# Reading a minibinder interface on a winged helix protein

The surface our binder covers is largely helical, with exposed isoleucine, phenylalanine and methionine side chains bordered by lysines and arginines. It belongs to an ArnR1-like winged helix-turn-helix domain-containing protein from Methanobrevibacter.

Target sequence, possibly one domain of the protein: MDQDIIKYISFVKMSKHRTKVLYSLEEENRVNESKLKRPSEISHETQMPLSDVSRALRGLKENSLVKCLNEDEKQGRLYELTKLGKKVLKNI

Starting minibinder, 72 residues: SISSYDFYFVELQFRGRTLRVALARRVDSPRLRLVLVALAGEDNPDVPLDPAEREELFERARRIVLERLAAQ

The two are predicted to dock like this:
């Protein structure tokens, strides 16, 4: 139980990019007051290159910390924190 | 509570690659535990290691962390 969460916390804390992306997803989107965000919106908020955002999102998604709501779309994919992602963020 | 843990990150050279090793301990315990071993960088993919390799990396990382703590 605690061992599992410690692994996810470590996974996030070892990468500044993962940490920034998680914090970005905790904040509401300034345009529509939604916590659903596209990679480009995260890139603007964090001042990270889009490629770094995408790479961080892939790792976070593979570890079940974020999810994509519309994976079959080519453009405008939306991401949000999972329940686990919210729990991890509260403990970093 | 997770807030009761200290986390330590160490970068080590192993077989020509830079690995990032995460250790943790409860704040009230001297015992460090190995939590994660991954490639350094932003993606941090898992590195396939056998038990002996993991133990070697753990011992090397543990020594570095203990030396840092002793120098404080």
């Amino acid at each position: 139980m605690d061992q599992d969460i410690i692994k996810y916390i470590s996974f996030v804390k070892m990468s500044k990019h993962r940490t920034k992306v998680l914090y970005s997803l905790e904040e509401e989107n300034r345009v529509n007051e939604s916590k659903l965000k596209r990679p480009s919106e995260i890139s603007h908020e964090t001042q990270m290159p889009l490629s770094d955002v995408s790479r961080a999102l892939r790792g976070l998604k593979e570890n079940s910390l974020v999810k994509c709501l519309n994976e079959d779309e080519k453009q405008g994919r939306l991401y949000e924190l999972t329940k686990l992602g919210k729990k991890v963020l509260k403990n970093i | 509570s997770i807030s009761s843990y200290d986390f330590y990150f160490v970068e080590l050279q192993f077989r020509g690659r830079t690995l990032r090793v995460a250790l943790a301990r409860r704040v009230d315990s001297p015992r460090l535990r190995l939590v994660l071993v991954a490639l350094a960088g932003e993606d941090n993919p898992d590195v396939p290691l056998d038990p002996a390799e993991r133990e070697e990396l753990f011992e090397r990382a543990r020594r570095i962390v203990l030396e840092r703590l002793a120098a404080q």

Every structure here is computed, and every verdict on binding is a prediction from a modelled interface, not a measurement.

The binder lays three strands across target Ile6, Ile9, Phe11 and Met14, while its loop residues 42 to 44 reach target Arg18 and Arg55. Each design makes substitutions in the incumbent, the best binder so far, beginning with the starting sequence.

## Design 1

Q: Is Phe7Pro + Phe9Tyr + Val35Ile a stronger binder than the incumbent, or a weaker one?

A: Much weaker, by prediction. In the incumbent, these strand residues together cover target Ile6, Lys7, Ile9, Ser10, Lys13 and Met14. The variant has no reliable placement. Proline lacks the backbone NH used in strand pairing, making it a plausible but unproven culprit.

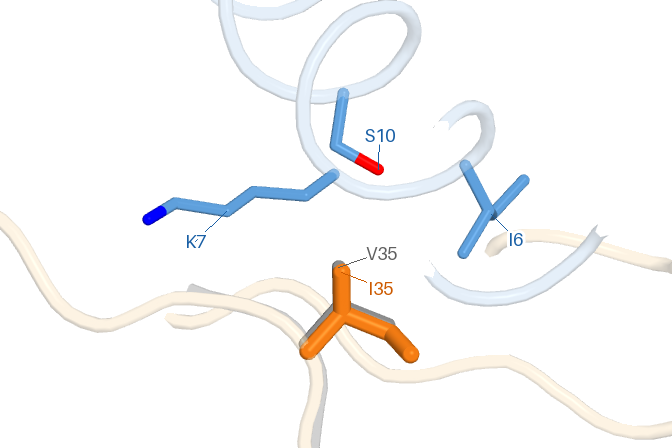
Val35Ile beside target Ile6, Lys7 and Ser10, with the old side chain gray, the new one orange and target residues blue. Each close-up shows one of several predicted models, with close polar atoms joined by dashes; a bond that most other predictions lack is treated as absent in the text.

## Design 2

Q: Does Val35Gln + Leu36Lys + Asp43Trp cost us anything in binding?

A: Yes, predicted binding falls sharply, and the pose becomes uncertain. Leu36 normally rests against target Phe11 and Met14, while Asp43 forms a salt bridge with target Arg55. Putting charge on a greasy patch while removing an ion pair probably hurts.

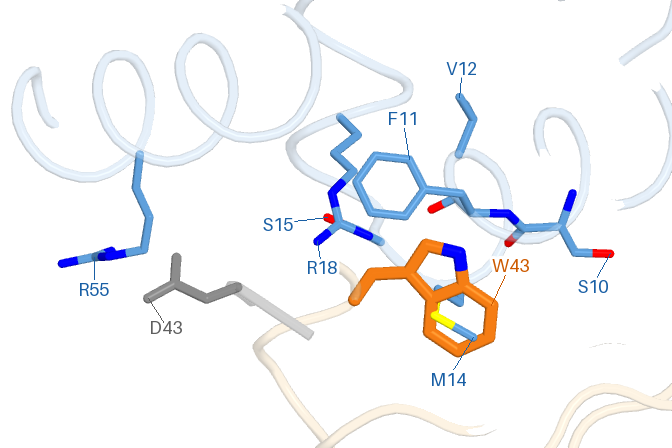
Asp43Trp, overlaid on the earlier pose, with target Phe11, Met14, Arg18 and Arg55.

## Design 3

Q: In the model, does Phe9Tyr + Glu42Lys + Asp43Phe tighten or loosen the complex?

A: It loosens it, leaving no trustworthy contacts to inspect. Tyrosine adds a hydroxyl to the ring lying against target Ser10, Lys13 and Met14, and Phe43 cannot form a salt bridge with target Arg55. Either might contribute.

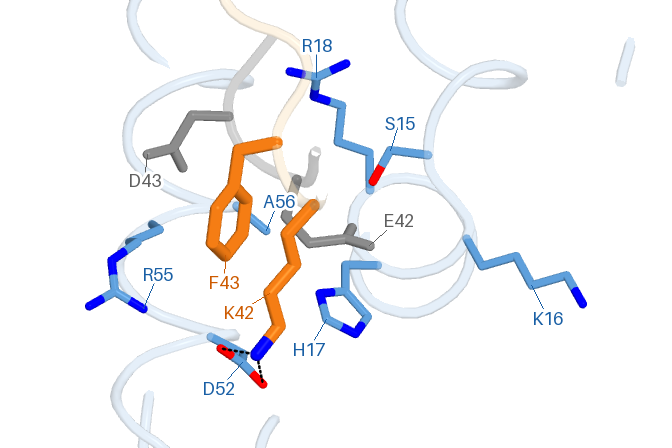
Asp43Phe and Glu42Lys with target His17, Arg18, Asp52 and Arg55.

## Design 4

Q: Is Ile2Ala + Phe7Leu + Ala22Val affinity-enhancing, affinity-reducing or neutral?

A: Affinity-reducing in the calculation, with an unsettled pose. Ile2 and Phe7 both touch target Ile6 and Ile9, so shrinking both may uncover hydrophobic surface. Valine also adds bulk where Ala22 only grazes target Ser10 and Met14.

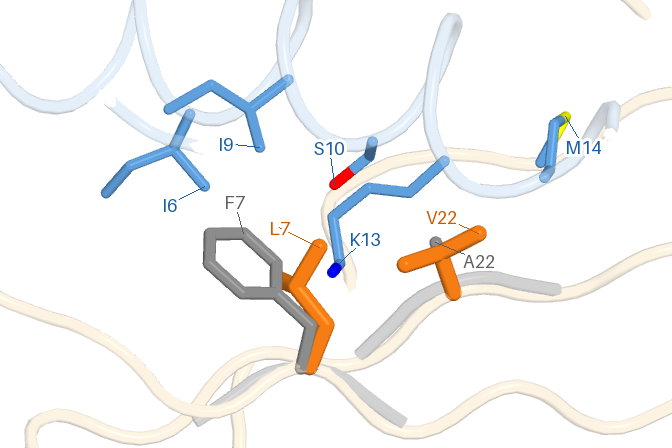
Phe7Leu and Ala22Val, overlaid on the earlier pose, with target Ile6, Ile9, Ser10 and Met14.

## Design 5

Q: Would Ile2Val + Phe9Leu + Leu36Val hurt the binder's grip?

A: Yes, it is expected to weaken binding, and no convincing complex emerges. Phe9 and Leu36 both contact target Met14, and smaller replacements may fit it less closely. The part played by Val2 cannot be separated here.

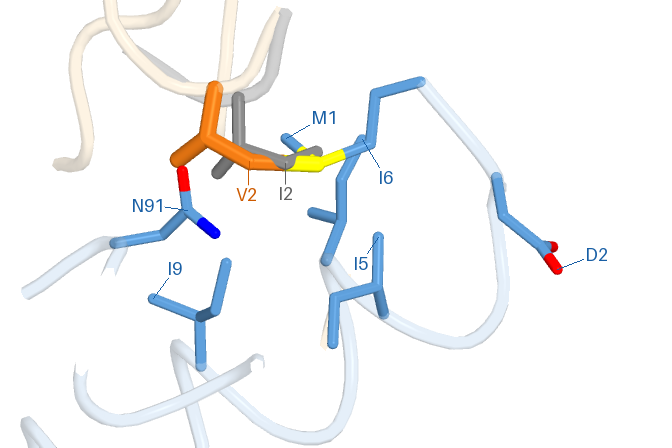
Ile2Val with target Ile5, Ile6, Ile9 and Asn91.

## Design 6

Q: Which better describes Ile2Ala + Leu36Phe + Glu42Gln, stronger or weaker than the incumbent?

A: Far weaker in the model, which cannot place it reliably. Alanine removes most of the side chain touching target Ile5, Ile6, Ile9 and Asn91. Phe36 stays hydrophobic, but its rigid ring may fit poorly beside target Phe11.

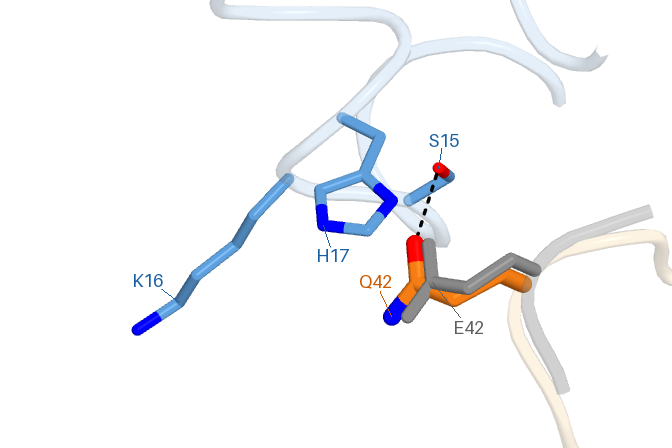
Glu42Gln with target Ser15, Lys16 and His17.

## Design 7

Q: Does Phe7Val + Ala38Leu + Glu42Asp cost us any binding?

A: Yes, computed binding drops, and the arrangement is in doubt. Valine probably cannot span target Ile6, Ile9 and Lys13 as Phe7 does, although a larger residue 38 near target Met14 or a shorter acid at 42 could also matter.

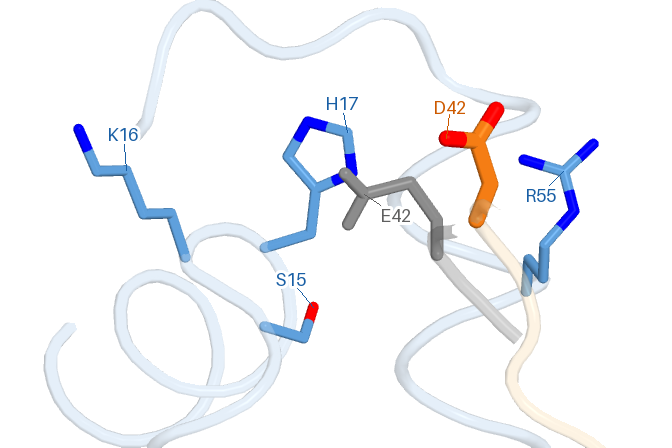
Glu42Asp with target Ser15, Lys16, His17 and Arg55.

## Design 8

Q: Does Arg33Met + Leu36Trp + Glu42Gln tighten or loosen the modelled complex?

A: It loosens it greatly. Arg33 originally touches target Gln3, and Glu42 meets target His17 and Arg18. Without a dependable new structure, we can only suspect that tryptophan is too bulky for Leu36's place against target Phe11 and Met14.

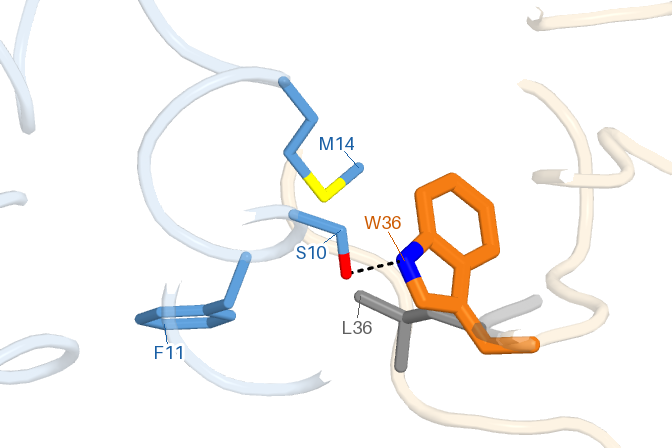
Leu36Trp with target Ser10, Phe11 and Met14.

## Design 9

Q: How should we classify Phe9Leu + Ala22Gly + Asn44Lys: affinity-enhancing, affinity-reducing or neutral?

A: Strongly affinity-reducing, by prediction, with no clear docking position. The Phe9 ring leaves target Met14, glycine may destabilize a strand, and lysine brings positive charge where Asn44 hydrogen-bonds to target Arg18. All are plausible costs.

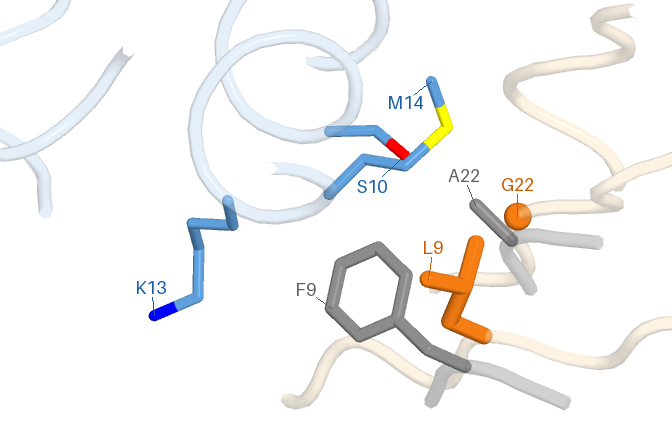
Phe9Leu and Ala22Gly with target Ser10, Lys13 and Met14.

## Design 10

Q: Would Arg20Met + Asp43Gln + Asn44Asp hurt the grip?

A: No, predicted binding holds about steady, and the incumbent stays. Met20 still touches target Met14 but lacks arginine's hydrogen bond to its backbone, and Gln43 loses the salt bridge to target Arg55. In exchange, Asp44 pairs with target Arg18 and touches target Phe11, though it sits near the like charge of target Glu62. Binder Ala38 and Glu42 also gain contacts, so gains and losses seem to cancel.

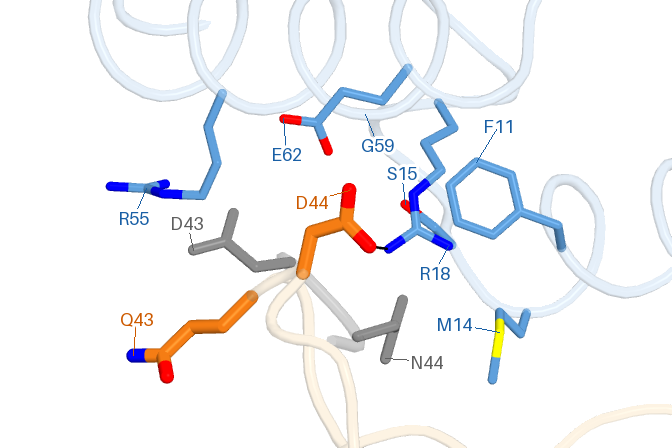
Asn44Asp and Asp43Gln with target Phe11, Arg18, Arg55 and Glu62.

## Design 11

Q: Is Ala24Asn + Leu36Glu + Glu42Arg a stronger binder or a weaker one?

A: A much weaker one in the calculation, with unresolved contacts. Replacing Leu36 would press a carboxylate against target Phe11 and Met14, likely an expensive place to shed water. Asn24 also adds polarity near target Ile6.

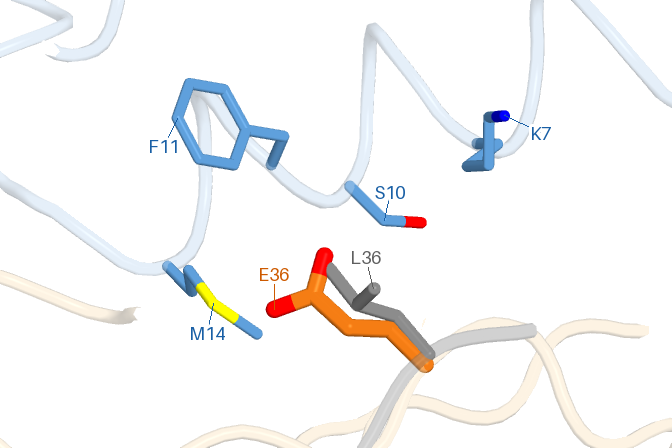
Leu36Glu, overlaid on the earlier pose, with target Lys7, Ser10, Phe11 and Met14.

## Design 12

Q: Is there a binding cost to Ala22Arg + Leu36Lys + Glu42Asp?

A: Yes, a large predicted one, and the binder finds no definite seat. Two nonpolar residues near target Met14 become long and positive, which probably suits neither that hydrophobic patch nor the target's surrounding lysines.

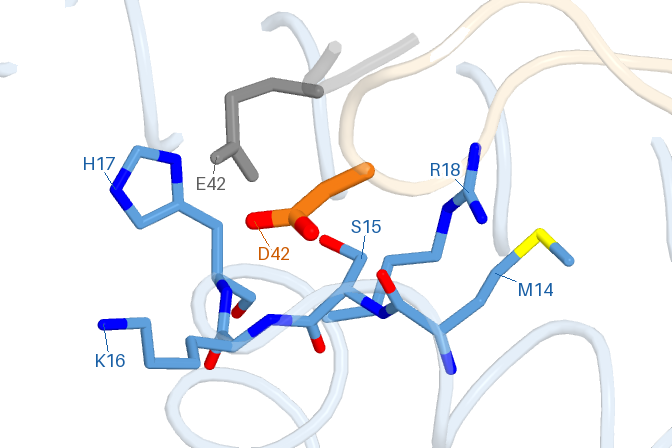
Glu42Asp, overlaid on the earlier pose, with target Lys16, His17 and Arg18.

## Design 13

Q: In the model, does Val35Ala + Glu42Gln + Asn44Ser tighten or loosen the complex?

A: Neither appreciably, so the incumbent remains. Ala35 keeps target Ile6 but releases target Lys7. Gln42 merely brushes target His17, Ser44 has no lasting contact, and the loop's hydrogen bonds to target Arg18 disappear. Those bonds appear dispensable here.

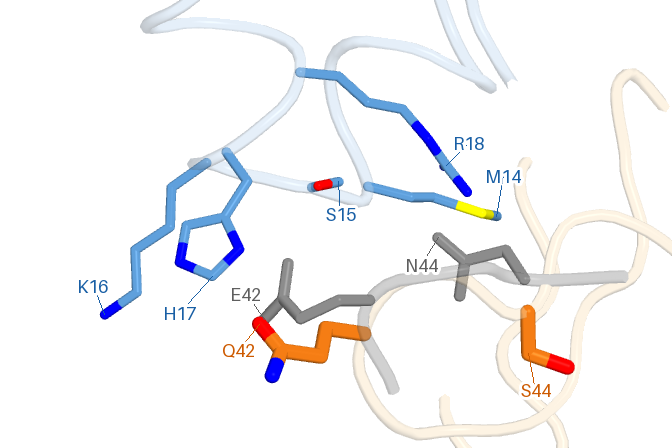
Glu42Gln and Asn44Ser with target Met14, His17 and Arg18.

## Design 14

Q: Does Ile2Leu + Phe9Met + Asp43Leu enhance affinity, reduce it or leave it alone?

A: It greatly reduces predicted affinity, and no credible pose remains. Flexible methionine replaces the flat ring against target Ser10, Lys13 and Met14, while leucine removes the charge facing target Arg55. Hydrophobicity alone seems insufficient.

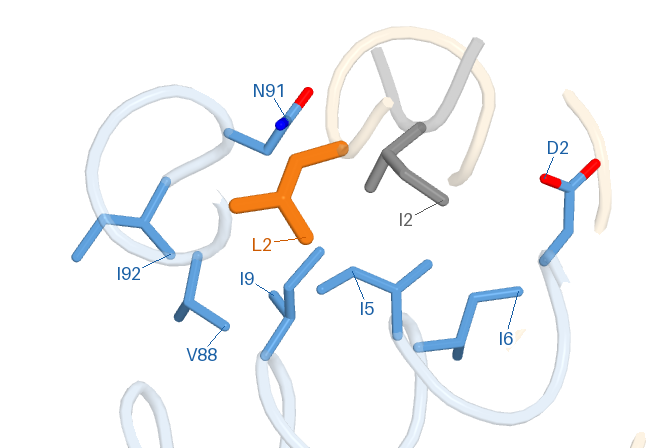
Ile2Leu, overlaid on the earlier pose, with target Ile5, Ile6, Ile9 and Asn91.

## Design 15

Q: Would Ile2Val + Tyr8Phe + Val10Ala hurt the binder's grip?

A: No, the predicted grip improves greatly, and all three substitutions enter the new incumbent. Val2 keeps target Ile9 and Asn91 but gives up target Ile5 and Ile6, and Val35 loses target Lys7. Binder positions 8 and 10 make no persistent target contact before or after. The contacts do not explain the gain; an effect on the binder's own fold is one possibility.

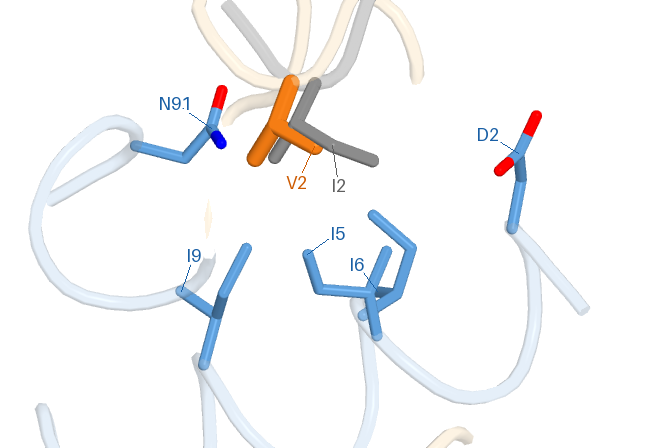
Ile2Val with target Ile5, Ile6, Ile9 and Asn91.

## Design 16

Q: Is Arg20Asn + Arg33Glu + Ala38Met stronger or weaker than this incumbent?

A: Weaker, by prediction. Asn20 touches target Met14 without the hydrogen bond to its backbone, and position 33 now has no stable contact in either design. Met38 gains packing against target Phe11 and Met14, but Asn44 loses the latter, and Asp43 loses its bonds to target Arg18 and Arg55. The larger residue may displace the loop.

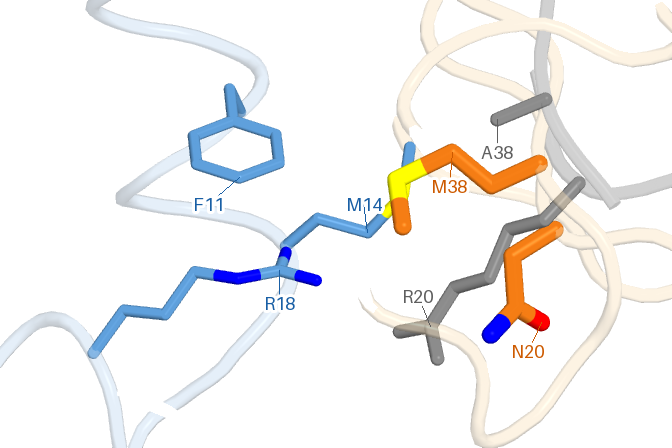
Ala38Met and Arg20Asn with target Phe11, Met14 and Arg18.

## Design 17

Q: Does Phe9Tyr + Val35Leu + Asp43His cost us anything?

A: Yes, modelled binding falls steeply, and the placement is unreliable. In the incumbent, Asp43 forms salt bridges with target Arg55 and Arg58, which histidine cannot replace. Added bulk at binder positions 9 and 35 may compound the loss.

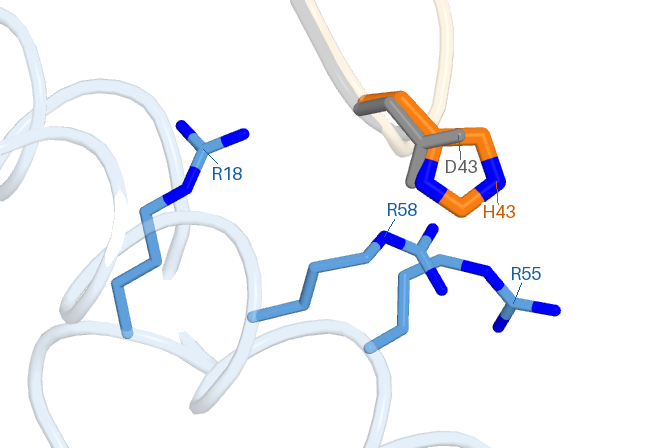
Asp43His, overlaid on the earlier pose, with target Arg18, Arg55 and Arg58.

## Design 18

Q: Does Arg20Asn + Val35Ala + Glu42Lys tighten or loosen the modelled complex?

A: It tightens it, and all three substitutions are carried forward. Lys42 keeps the backbone hydrogen bond to target Arg18 and contact with target Arg55. It forfeits glutamate's salt bridge to the latter but removes a like-charge pairing with target Asp52.

Asn20 and Ala35 still touch target Met14 and Ile6, respectively. Although positions 20 and 43 lose hydrogen bonds, binder Ala24, Ala38 and Asn44 gain packing against target Ile6, Met14 and Phe11, in that order. Smaller side chains may let the sheet settle closer.

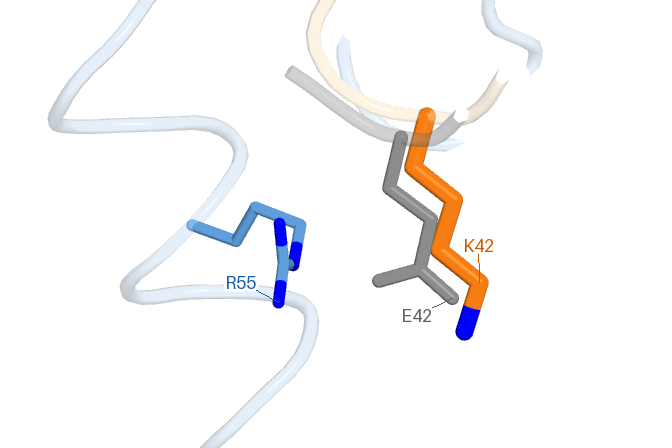
Glu42Lys with target Arg55.

## Design 19

Q: Is Phe7Met + Arg33Pro + Ala35Thr affinity-enhancing, affinity-reducing or neutral?

A: Strongly affinity-reducing in the model, and the binder adopts a different pose. Position 7 leaves target Ile6, Ile9 and Lys13 for target Met14. Pro33 loses arginine's hydrogen bond to target Gln3, and Thr35 loses target Ile6. The missing ring or a proline-distorted strand could underlie the shift.

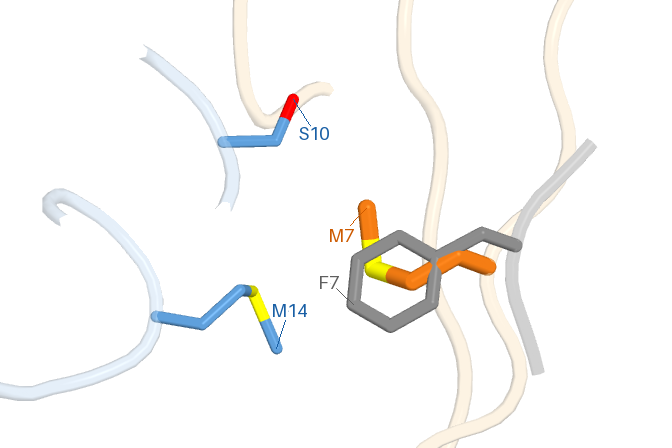
Phe7Met with target Ser10 and Met14, the old binder overlaid on the new pose.

## What this target wants

The best design overall is design 18, predicted to bind far better than the start. It carries Ile2Val + Tyr8Phe + Val10Ala + Arg20Asn + Val35Ala + Glu42Lys.

Final sequence: SVSSYDFFFAELQFRGRTLNVALARRVDSPRLRLALVALAGKDNPDVPLDPAEREELFERARRIVLERLAAQ

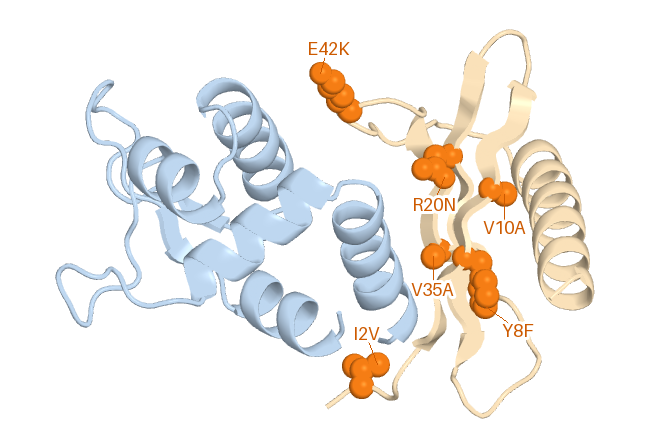
The final complex, with the target pale blue, the binder pale orange and side chains that differ from the start as orange spheres.

Because substitutions come in groups, preferences at single positions are inferences. The predictions favor a closely fitted hydrophobic center: binder Phe7 on target Ile6, Ile9 and Lys13, binder Phe9 on target Ser10, Lys13 and Met14, and binder Leu36 on target Lys7, Ser10, Phe11 and Met14. Every design that alters one of these three fares worse.

Around that center, they favor small side chains, with alanine at binder positions 22, 24, 35 and 38. At one edge, binder Tyr5 covers target Ile6, while Arg33 and the Leu34 backbone hydrogen-bond to target Gln3. At the other, they favor a loop acid facing the target's arginines. Asp43 fills this role, and the only design to lose it without a predicted cost gains Asp44. Binder positions 20 and 42 are more forgiving, and the Val2, Phe8 and Ala10 combination is worth keeping despite its unexplained benefit.

The predictions discourage charge or large rings at position 36, proline in the strands, replacing Phe7 or Phe9, and adding bulk where the sheet lies close to the target.